An asparagine on a helix of the target, an ArsR family transcriptional regulator, lay where two loops of a nanobody met it in the starting model. CDR1 and CDR3 each made a backbone hydrogen bond to this residue, while CDR2 rested farther along the same helix. All structures and changes in binding described here were computed, and none was checked by measurement.

The target sequence was: MLQTGDQTLPDDMRKAAQAAADVLRGLANDDRLLLMCQLTRGEACVAQLEERLGIHQPTLSQQLGVMRRLNLVATRREGKQIFYRIEDERVLSLLNTLYTLYCPQAEDE

The starting nanobody, which served as the first lead, was: QLQLVESGGGLVQAGGSMRLSCAASRNFSDYITGWHRQAPGKQRELVAKIFLGRTSYADSVKGRFTISRDNTKNTVYLQMNSLKVEDTAVYYCAAYYKLLGESYWGQGTQVTVSS

Computed backbone of the complex, before any changes:
Amino acid sequence: MLQTGDQTLPDDMRKAAQAAADVLRGLANDDRLLLMCQLTRGEACVAQLEERLGIHQPTLSQQLGVMRRLNLVATRREGKQIFYRIEDERVLSLLNTLYTLYCPQAEDE
Amino acid sequence: QLQLVESGGGLVQAGGSMRLSCAASRNFSDYITGWHRQAPGKQRELVAKIFLGRTSYADSVKGRFTISRDNTKNTVYLQMNSLKVEDTAVYYCAAYYKLLGESYWGQGTQVTVSS
Repeated sequence: MLQTGDQTLPDDMRKAAQAAADVLRGLANDDRLLLMCQLTRGEACVAQLEERLGIHQPTLSQQLGVMRRLNLVATRREGKQIFYRIEDERVLSLLNTLYTLYCPQAEDE
Repeated sequence: QLQLVESGGGLVQAGGSMRLSCAASRNFSDYITGWHRQAPGKQRELVAKIFLGRTSYADSVKGRFTISRDNTKNTVYLQMNSLKVEDTAVYYCAAYYKLLGESYWGQGTQVTVSS
């Protein structure tokens, strides 16, 4: 039973709430949701994301920066290119749930 | 890879009841799951599906069939009541991971409704 008289939550609960809130803030944007959906199909570099989604600079770099800072994606460098990928299975699960609930065909399929 | 195994099919008299089960090899809570059926000479049709407690049924089975899922057993069920000869088909369990376009199917279980 949760103790309601305790004004302080355990530190691990506070850290979990902050991490979850960061994910939600990162997903609360149209362009970022589209970028994240593209990345569920595999890692991609900036040029590939721009080509596939039609999101151009400087907006693309700004959105990728938000996604990285909020831990939605990880990066690796290969030569002069930076590749973005989703590492967190929890983020993938949230994206799948949103897609299933909000895509018109998902409710009928 | 997600594996699905159906059970519970067989022969039943019209007006009777039967419960199909589909066991998943791992947690499938993120999947849309459901049942399709294929009668001889007919196209496979969706019978029922479930996701996060939300259910959908083909018109031909509404009020007679109930889909449910037990996440603790990784199993989805189809309760079939008031069975008709027209319900005779091979019943397939299916699971869809919508975001990735992935689908998984069982091998099917025969349901035969005799008059």

Residues were numbered sequentially along each chain, without an antibody numbering scheme.

The first design put lysine in place of Leu99 in the binder's CDR3. The leucine lay against target Thr40, Leu95, Asn96 and Tyr99 and made a backbone hydrogen bond to Asn96. Compared with the current lead, the mutation produced far looser predicted binding. No reliable pose emerged, probably because a charged amine was costly to bury among largely nonpolar surfaces.

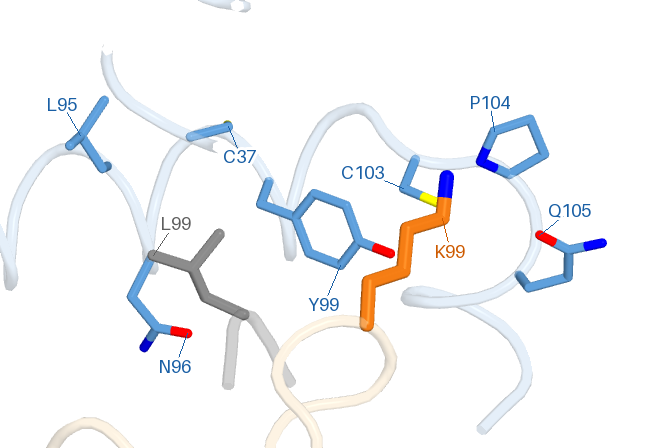
Lysine (orange) in place of Leu99 (gray), overlaid on the lead's pose, with target residues (blue) including Leu95, Asn96 and Tyr99. Each close-up shows one of several predicted models, with close polar atoms joined by dashes; the text counts only contacts that most of the models share.

The second design combined tyrosine in place of Asp30 with tyrosine in place of Leu99. The CDR1 aspartate hydrogen-bonded to target Ser93 and made a backbone hydrogen bond to Asn96, while the leucine occupied the patch around target Leu95. The prediction marked the pair as probably a much worse binder, with no dependable placement. Either ring may have been too bulky, but their effects could not be separated.

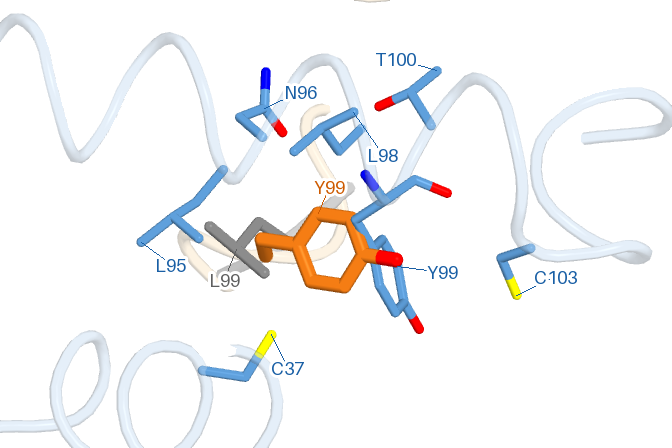
Tyrosine in place of Leu99, overlaid on the lead's pose, with target Leu95, Asn96 and Tyr99.

Next came glutamate in place of Asp30, lengthening the side chain that met target Ser93. In simulations of the complex, this variant was predicted to bind about as favorably as the current lead, and it was not kept. Glutamate preserved both hydrogen bonds and also leaned on Ser93, suggesting room for an extra methylene group.

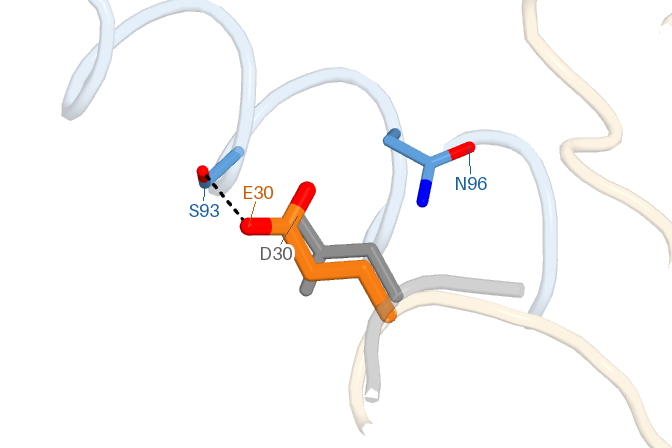
Glutamate in place of Asp30, with target Ser93 and Asn96.

Two CDR3 mutations followed: asparagine in place of Tyr97, which rested on target Asn96, and arginine in place of Lys98, which touched target Tyr99, Ala106 and Glu109. According to the prediction, they made the binder worse at holding the target. The pose was uncertain. Loss of the aromatic surface was a plausible cause, although neither mutation was tested alone.

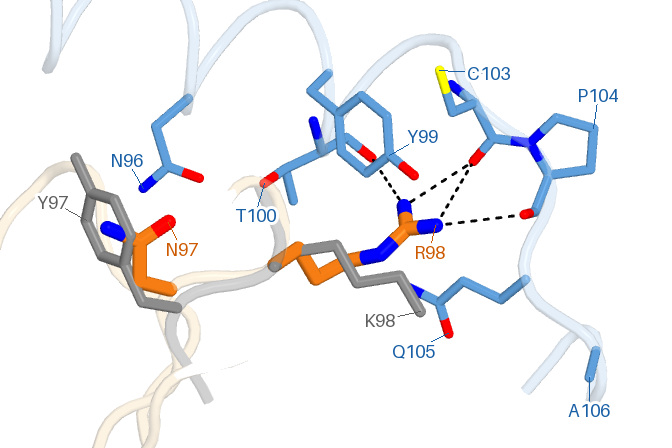
Asparagine in place of Tyr97 and arginine in place of Lys98, with target Asn96, Tyr99 and Ala106.

In CDR2, leucine in place of Phe51 altered the side chain covering target Thr100 and Leu101. Relative to the current lead, it gave much looser modelled binding and no settled pose. Since leucine was also hydrophobic, the result suggested that this stretch of helix needed the breadth or reach of a ring.

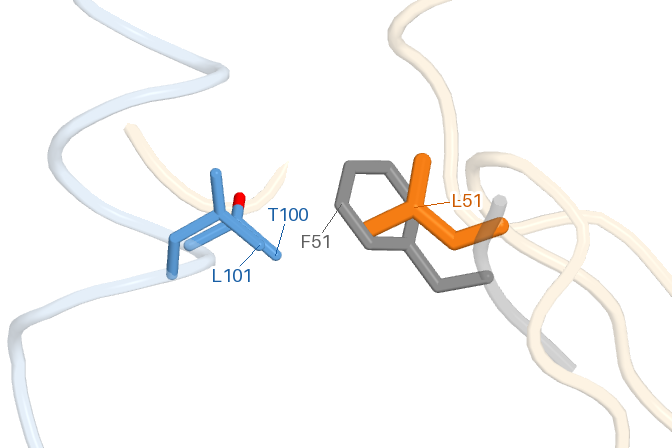
Leucine in place of Phe51, with target Thr100 and Leu101.

Another design paired asparagine in place of Phe51, the ring over target Thr100 and Leu101, with tyrosine in place of Leu100, a CDR3 residue touching target Thr40. It was computed to be probably a far worse binder and could not be placed reliably. A small amide seemed a poor substitute for the ring, though the tyrosine may also have contributed.

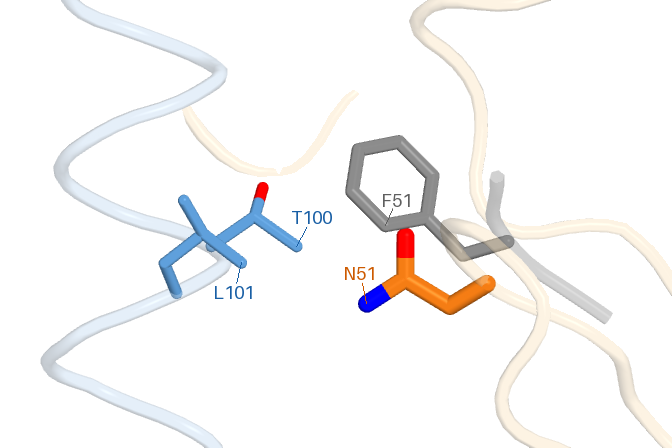
Asparagine in place of Phe51, with target Thr100 and Leu101.

Valine in place of Arg54 changed a CDR2 residue that had no consistent contact with the target. In simulations, the variant was predicted to bind less favorably than the current lead. Its pose was unresolved, and the contacts offered no explanation for the loss.

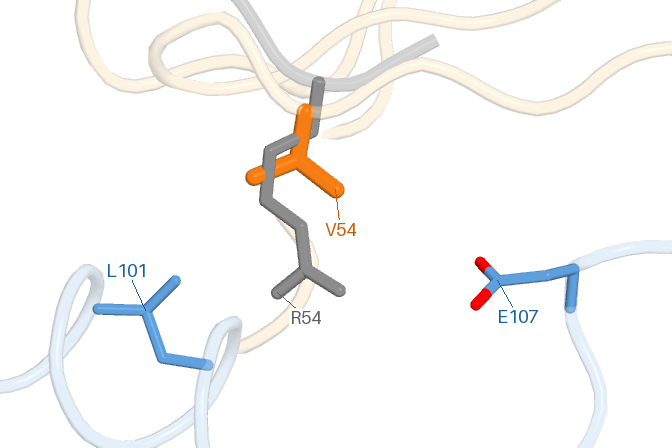
Valine in place of Arg54, with target Leu101 and Glu107.

Aspartate in place of Leu99 changed the binder residue lodged among target Thr40, Leu95, Asn96 and Tyr99. The mutation was predicted to make the binder far worse at holding the target. As with lysine, no credible arrangement emerged. Similar results from opposite charges suggested that the patch favored a nonpolar occupant.

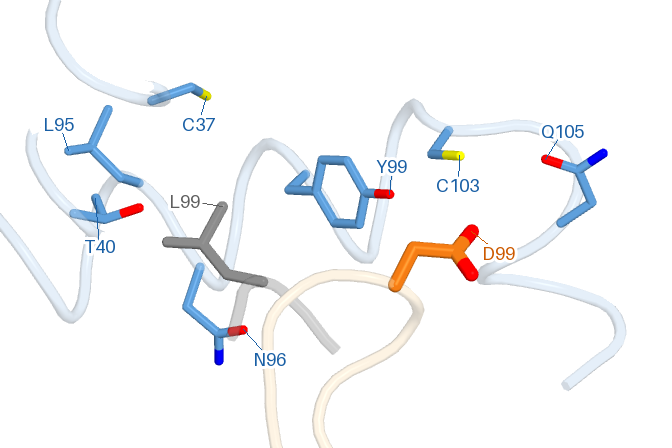
Aspartate in place of Leu99, overlaid on the lead's pose, with target Thr40, Leu95 and Tyr99.

Glycine in place of Lys49 removed a CDR2 side chain that only grazed target Glu107 and Glu109. Compared with the current lead, it produced roughly equivalent predicted binding and was set aside. Glycine made no lasting contact, so the lysine's brush with these acidic loop residues had apparently been worth little.

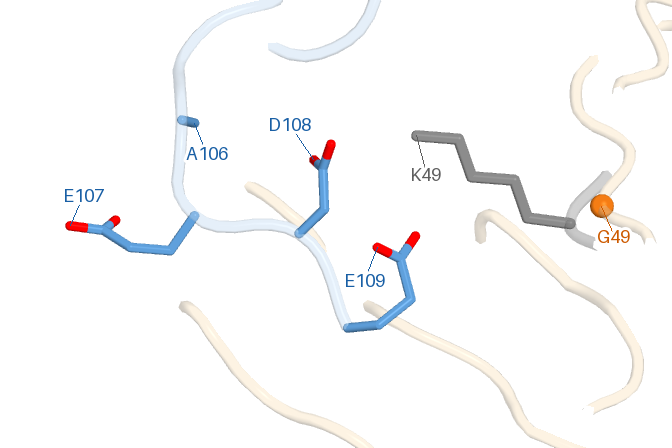
Glycine in place of Lys49, with target Glu107, Asp108 and Glu109.

Asparagine in place of Asp30 kept the size of the group bonded to target Ser93 but removed its charge. The calculation marked this design as probably a worse binder, and its placement was doubtful. Because glutamate had been tolerated, the likely preference was for a carboxylate, a stronger hydrogen bond acceptor than an amide.

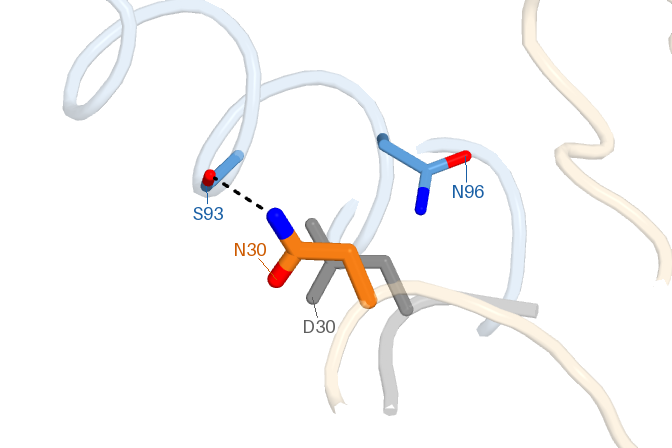
Asparagine in place of Asp30, with target Ser93 and Asn96.

The next design carried arginine in place of Lys98 and arginine in place of Gly101, both in CDR3. The lysine lay against target Tyr99, Ala106 and Glu109, whereas the glycine had no regular partner. In complex with the target, the variant was computed to bind more favorably than the current lead, and both mutations were carried forward.

Binder Arg98 pressed against target Tyr99, Cys103 and Gln105, hydrogen-bonded to the backbone of Cys103 and Pro104, and formed a salt bridge with Glu109. Binder Arg101 sat near target Arg41, a potentially repulsive pairing. These contacts pointed to Arg98, whose guanidinium group could serve several acceptors at once, but no design isolated either mutation's share of the gain.

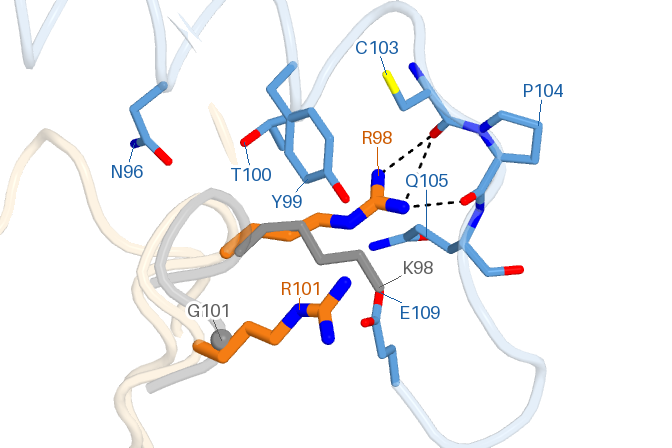
Arginine in place of both Lys98 and Gly101, with target Tyr99, Cys103, Pro104 and Glu109.

Methionine in place of Arg98 then changed the residue linking the binder to the target's loop backbone and Glu109. According to the prediction, it made the binder much worse at holding the target, leaving no trustworthy pose. Methionine offered length without charge or side-chain hydrogen bond donors, which implied that polar interactions mattered here.

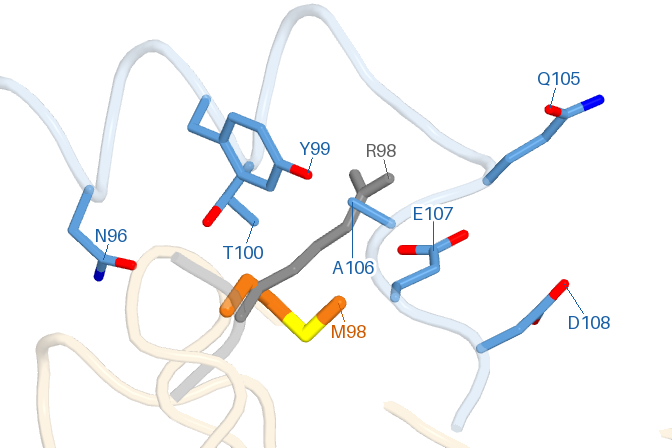
Methionine in place of Arg98, with target Tyr99, Thr100 and Gln105.

Isoleucine in place of Tyr96 replaced a CDR3 side chain that, in the current lead, touched target Glu109 and hydrogen-bonded to it. The mutation produced about equivalent computed binding and was not adopted. Isoleucine found no stable partner, and binder Arg98 no longer rested on target Cys103. These particular contacts therefore appeared dispensable.

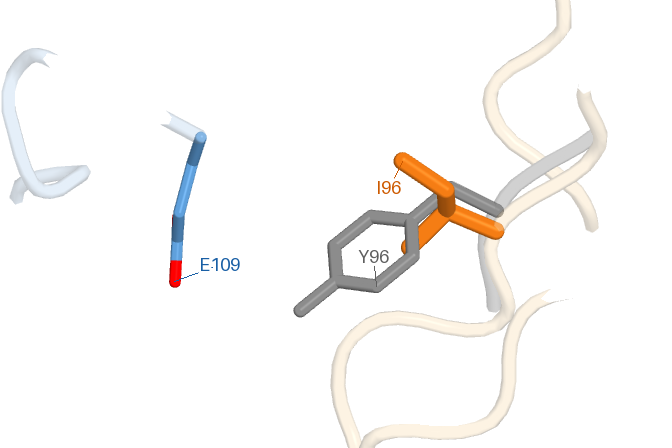
Isoleucine in place of Tyr96, with target Glu109.

Phenylalanine in place of Leu52 enlarged a CDR2 residue that skimmed target Thr97 and Leu101. The prediction was of a probably neutral change, and the lead stood. The ring settled against Thr97, binder Tyr97 reached target Leu92, and binder Arg98 gained a backbone hydrogen bond to target Asn96. Added contacts alone were evidently a poor guide to the outcome.

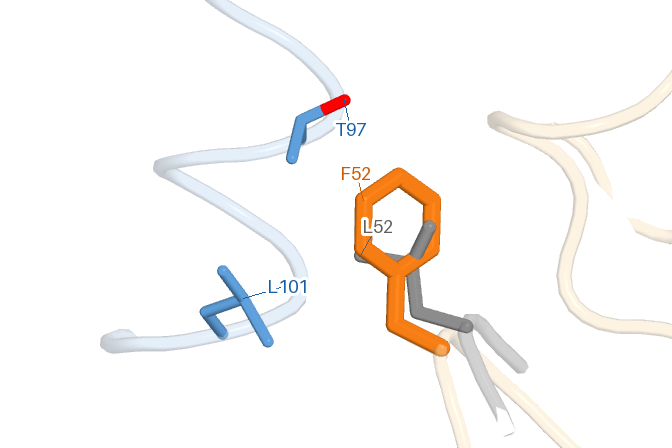
Phenylalanine in place of Leu52, with target Thr97 and Leu101.

In CDR1, tyrosine in place of Ser29 changed a residue with no persistent target contact. The simulated variant was predicted to bind more favorably than the current lead and succeeded it. The tyrosine hydrogen-bonded to target Ser93, already the partner of binder Asp30. Its longer side chain probably carried a hydroxyl across a gap that serine could not span.

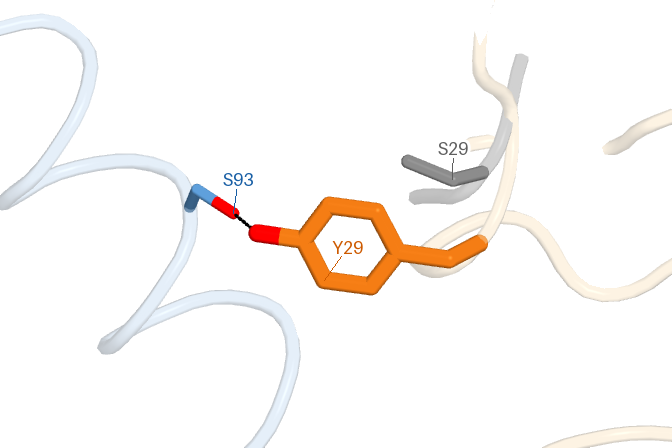
Tyrosine in place of Ser29, with target Ser93.

Leucine in place of Tyr97 exchanged the CDR3 ring lying on target Asn96 for a branched chain. The binder was predicted to become worse at holding the target. Leucine still touched Asn96, but hydrogen bonds from binder Lys49 to target Gln105 and from binder Arg98 to the backbone of target Tyr99 disappeared. The ring may have helped to position the surrounding loops, which would also fit the earlier design with asparagine here.

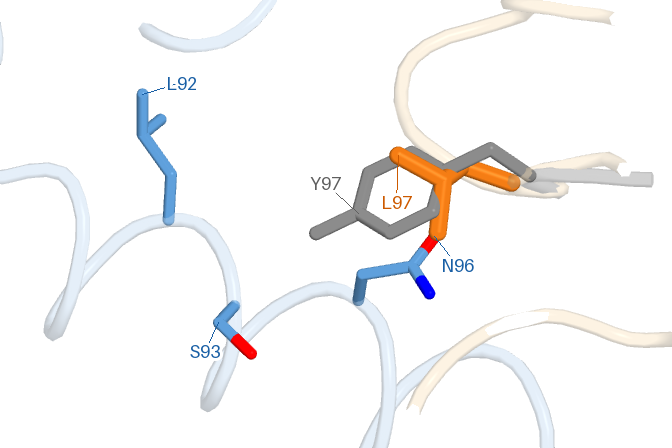
Leucine in place of Tyr97, with target Leu92, Ser93 and Asn96.

Glutamate in place of Leu99 again altered the binder's contact with target Thr40, Leu95, Asn96 and Tyr99. Against the current lead, it produced far looser predicted binding, with no well-defined pose. Although longer than aspartate, glutamate presumably paid a similar price for taking a charge out of water.

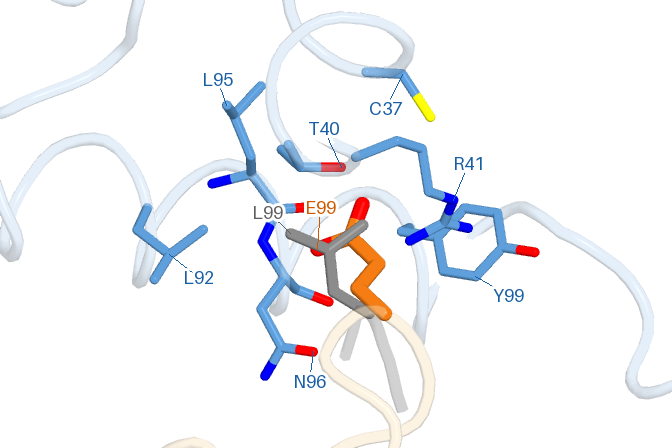
Glutamate in place of Leu99, overlaid on the lead's pose, with target Thr40, Arg41 and Leu95.

Serine in place of Asp30 was combined with tyrosine in place of Ile32. In CDR1, the aspartate bonded to target Ser93 and Asn96, and the isoleucine lay on target Thr100. The calculation marked this as probably a much worse binder, of uncertain orientation. The missing carboxylate, crowding by the new ring, or both could have been responsible.

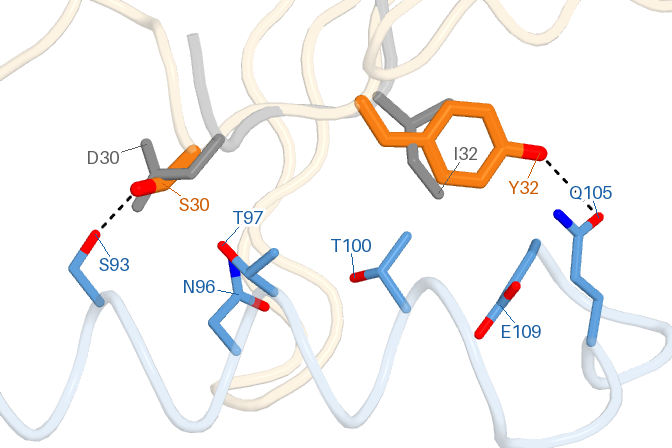
Serine in place of Asp30 and tyrosine in place of Ile32, with target Ser93, Asn96 and Thr100.

Isoleucine in place of Leu99 moved a branch in the side chain seated among target Thr40, Leu95, Asn96 and Tyr99. In simulations, this variant was predicted to bind more favorably than the current lead and replaced it. Isoleucine retained those contacts and the backbone hydrogen bond to Asn96, and added another to target Arg41. Branching nearer the main chain may have steadied the loop while preserving the nonpolar fit.

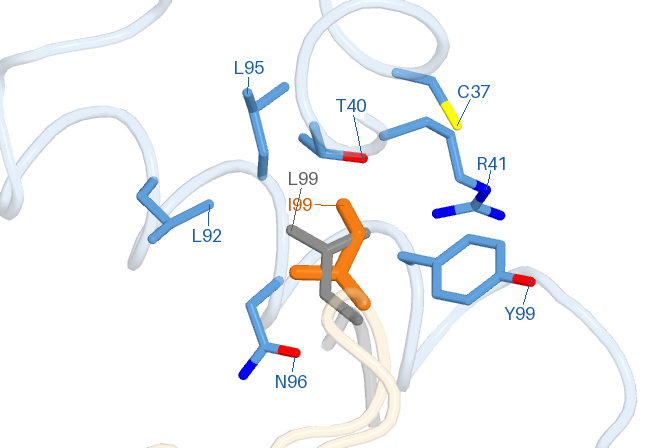
Isoleucine in place of Leu99, with target Thr40, Arg41, Leu95, Asn96 and Tyr99.

That design was the best overall and was predicted to bind far better than the starting nanobody. It carried tyrosine in place of Ser29, arginine in place of Lys98, isoleucine in place of Leu99 and arginine in place of Gly101.

Its sequence was: QLQLVESGGGLVQAGGSMRLSCAASRNFYDYITGWHRQAPGKQRELVAKIFLGRTSYADSVKGRFTISRDNTKNTVYLQMNSLKVEDTAVYYCAAYYRILRESYWGQGTQVTVSS

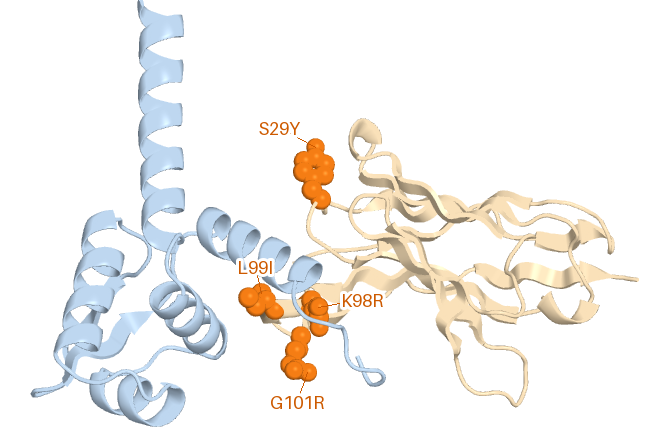
The final complex, with the target pale blue, the binder pale orange and the side chains that differed from the start as orange spheres.

Taken together, the predictions favored a binder that made backbone hydrogen bonds to target Asn96 and matched the chemistry around it. Binder position 99 called for a branched aliphatic side chain against target Thr40, Leu95 and Tyr99, with isoleucine the best of those tried. Position 98 was best served by arginine, reaching the target's loop backbone and Glu109, although its gain came together with Arg101. Aromatic rings were preferred at binder position 51, over target Thr100 and Leu101, and at position 97, over target Asn96. Near target Ser93, the predictions favored a carboxylate at binder position 30 and tyrosine at 29, though the tyrosine's hydrogen bond was not among the contacts of the final model.

The same predictions argued against placing a charge at binder position 99, removing the charge at 30 or 98, or exchanging either ring for leucine. Valine at 54 was also disfavored, for no visible reason, whereas the mutations tried at 49, 52 and 96 made little difference to expected binding.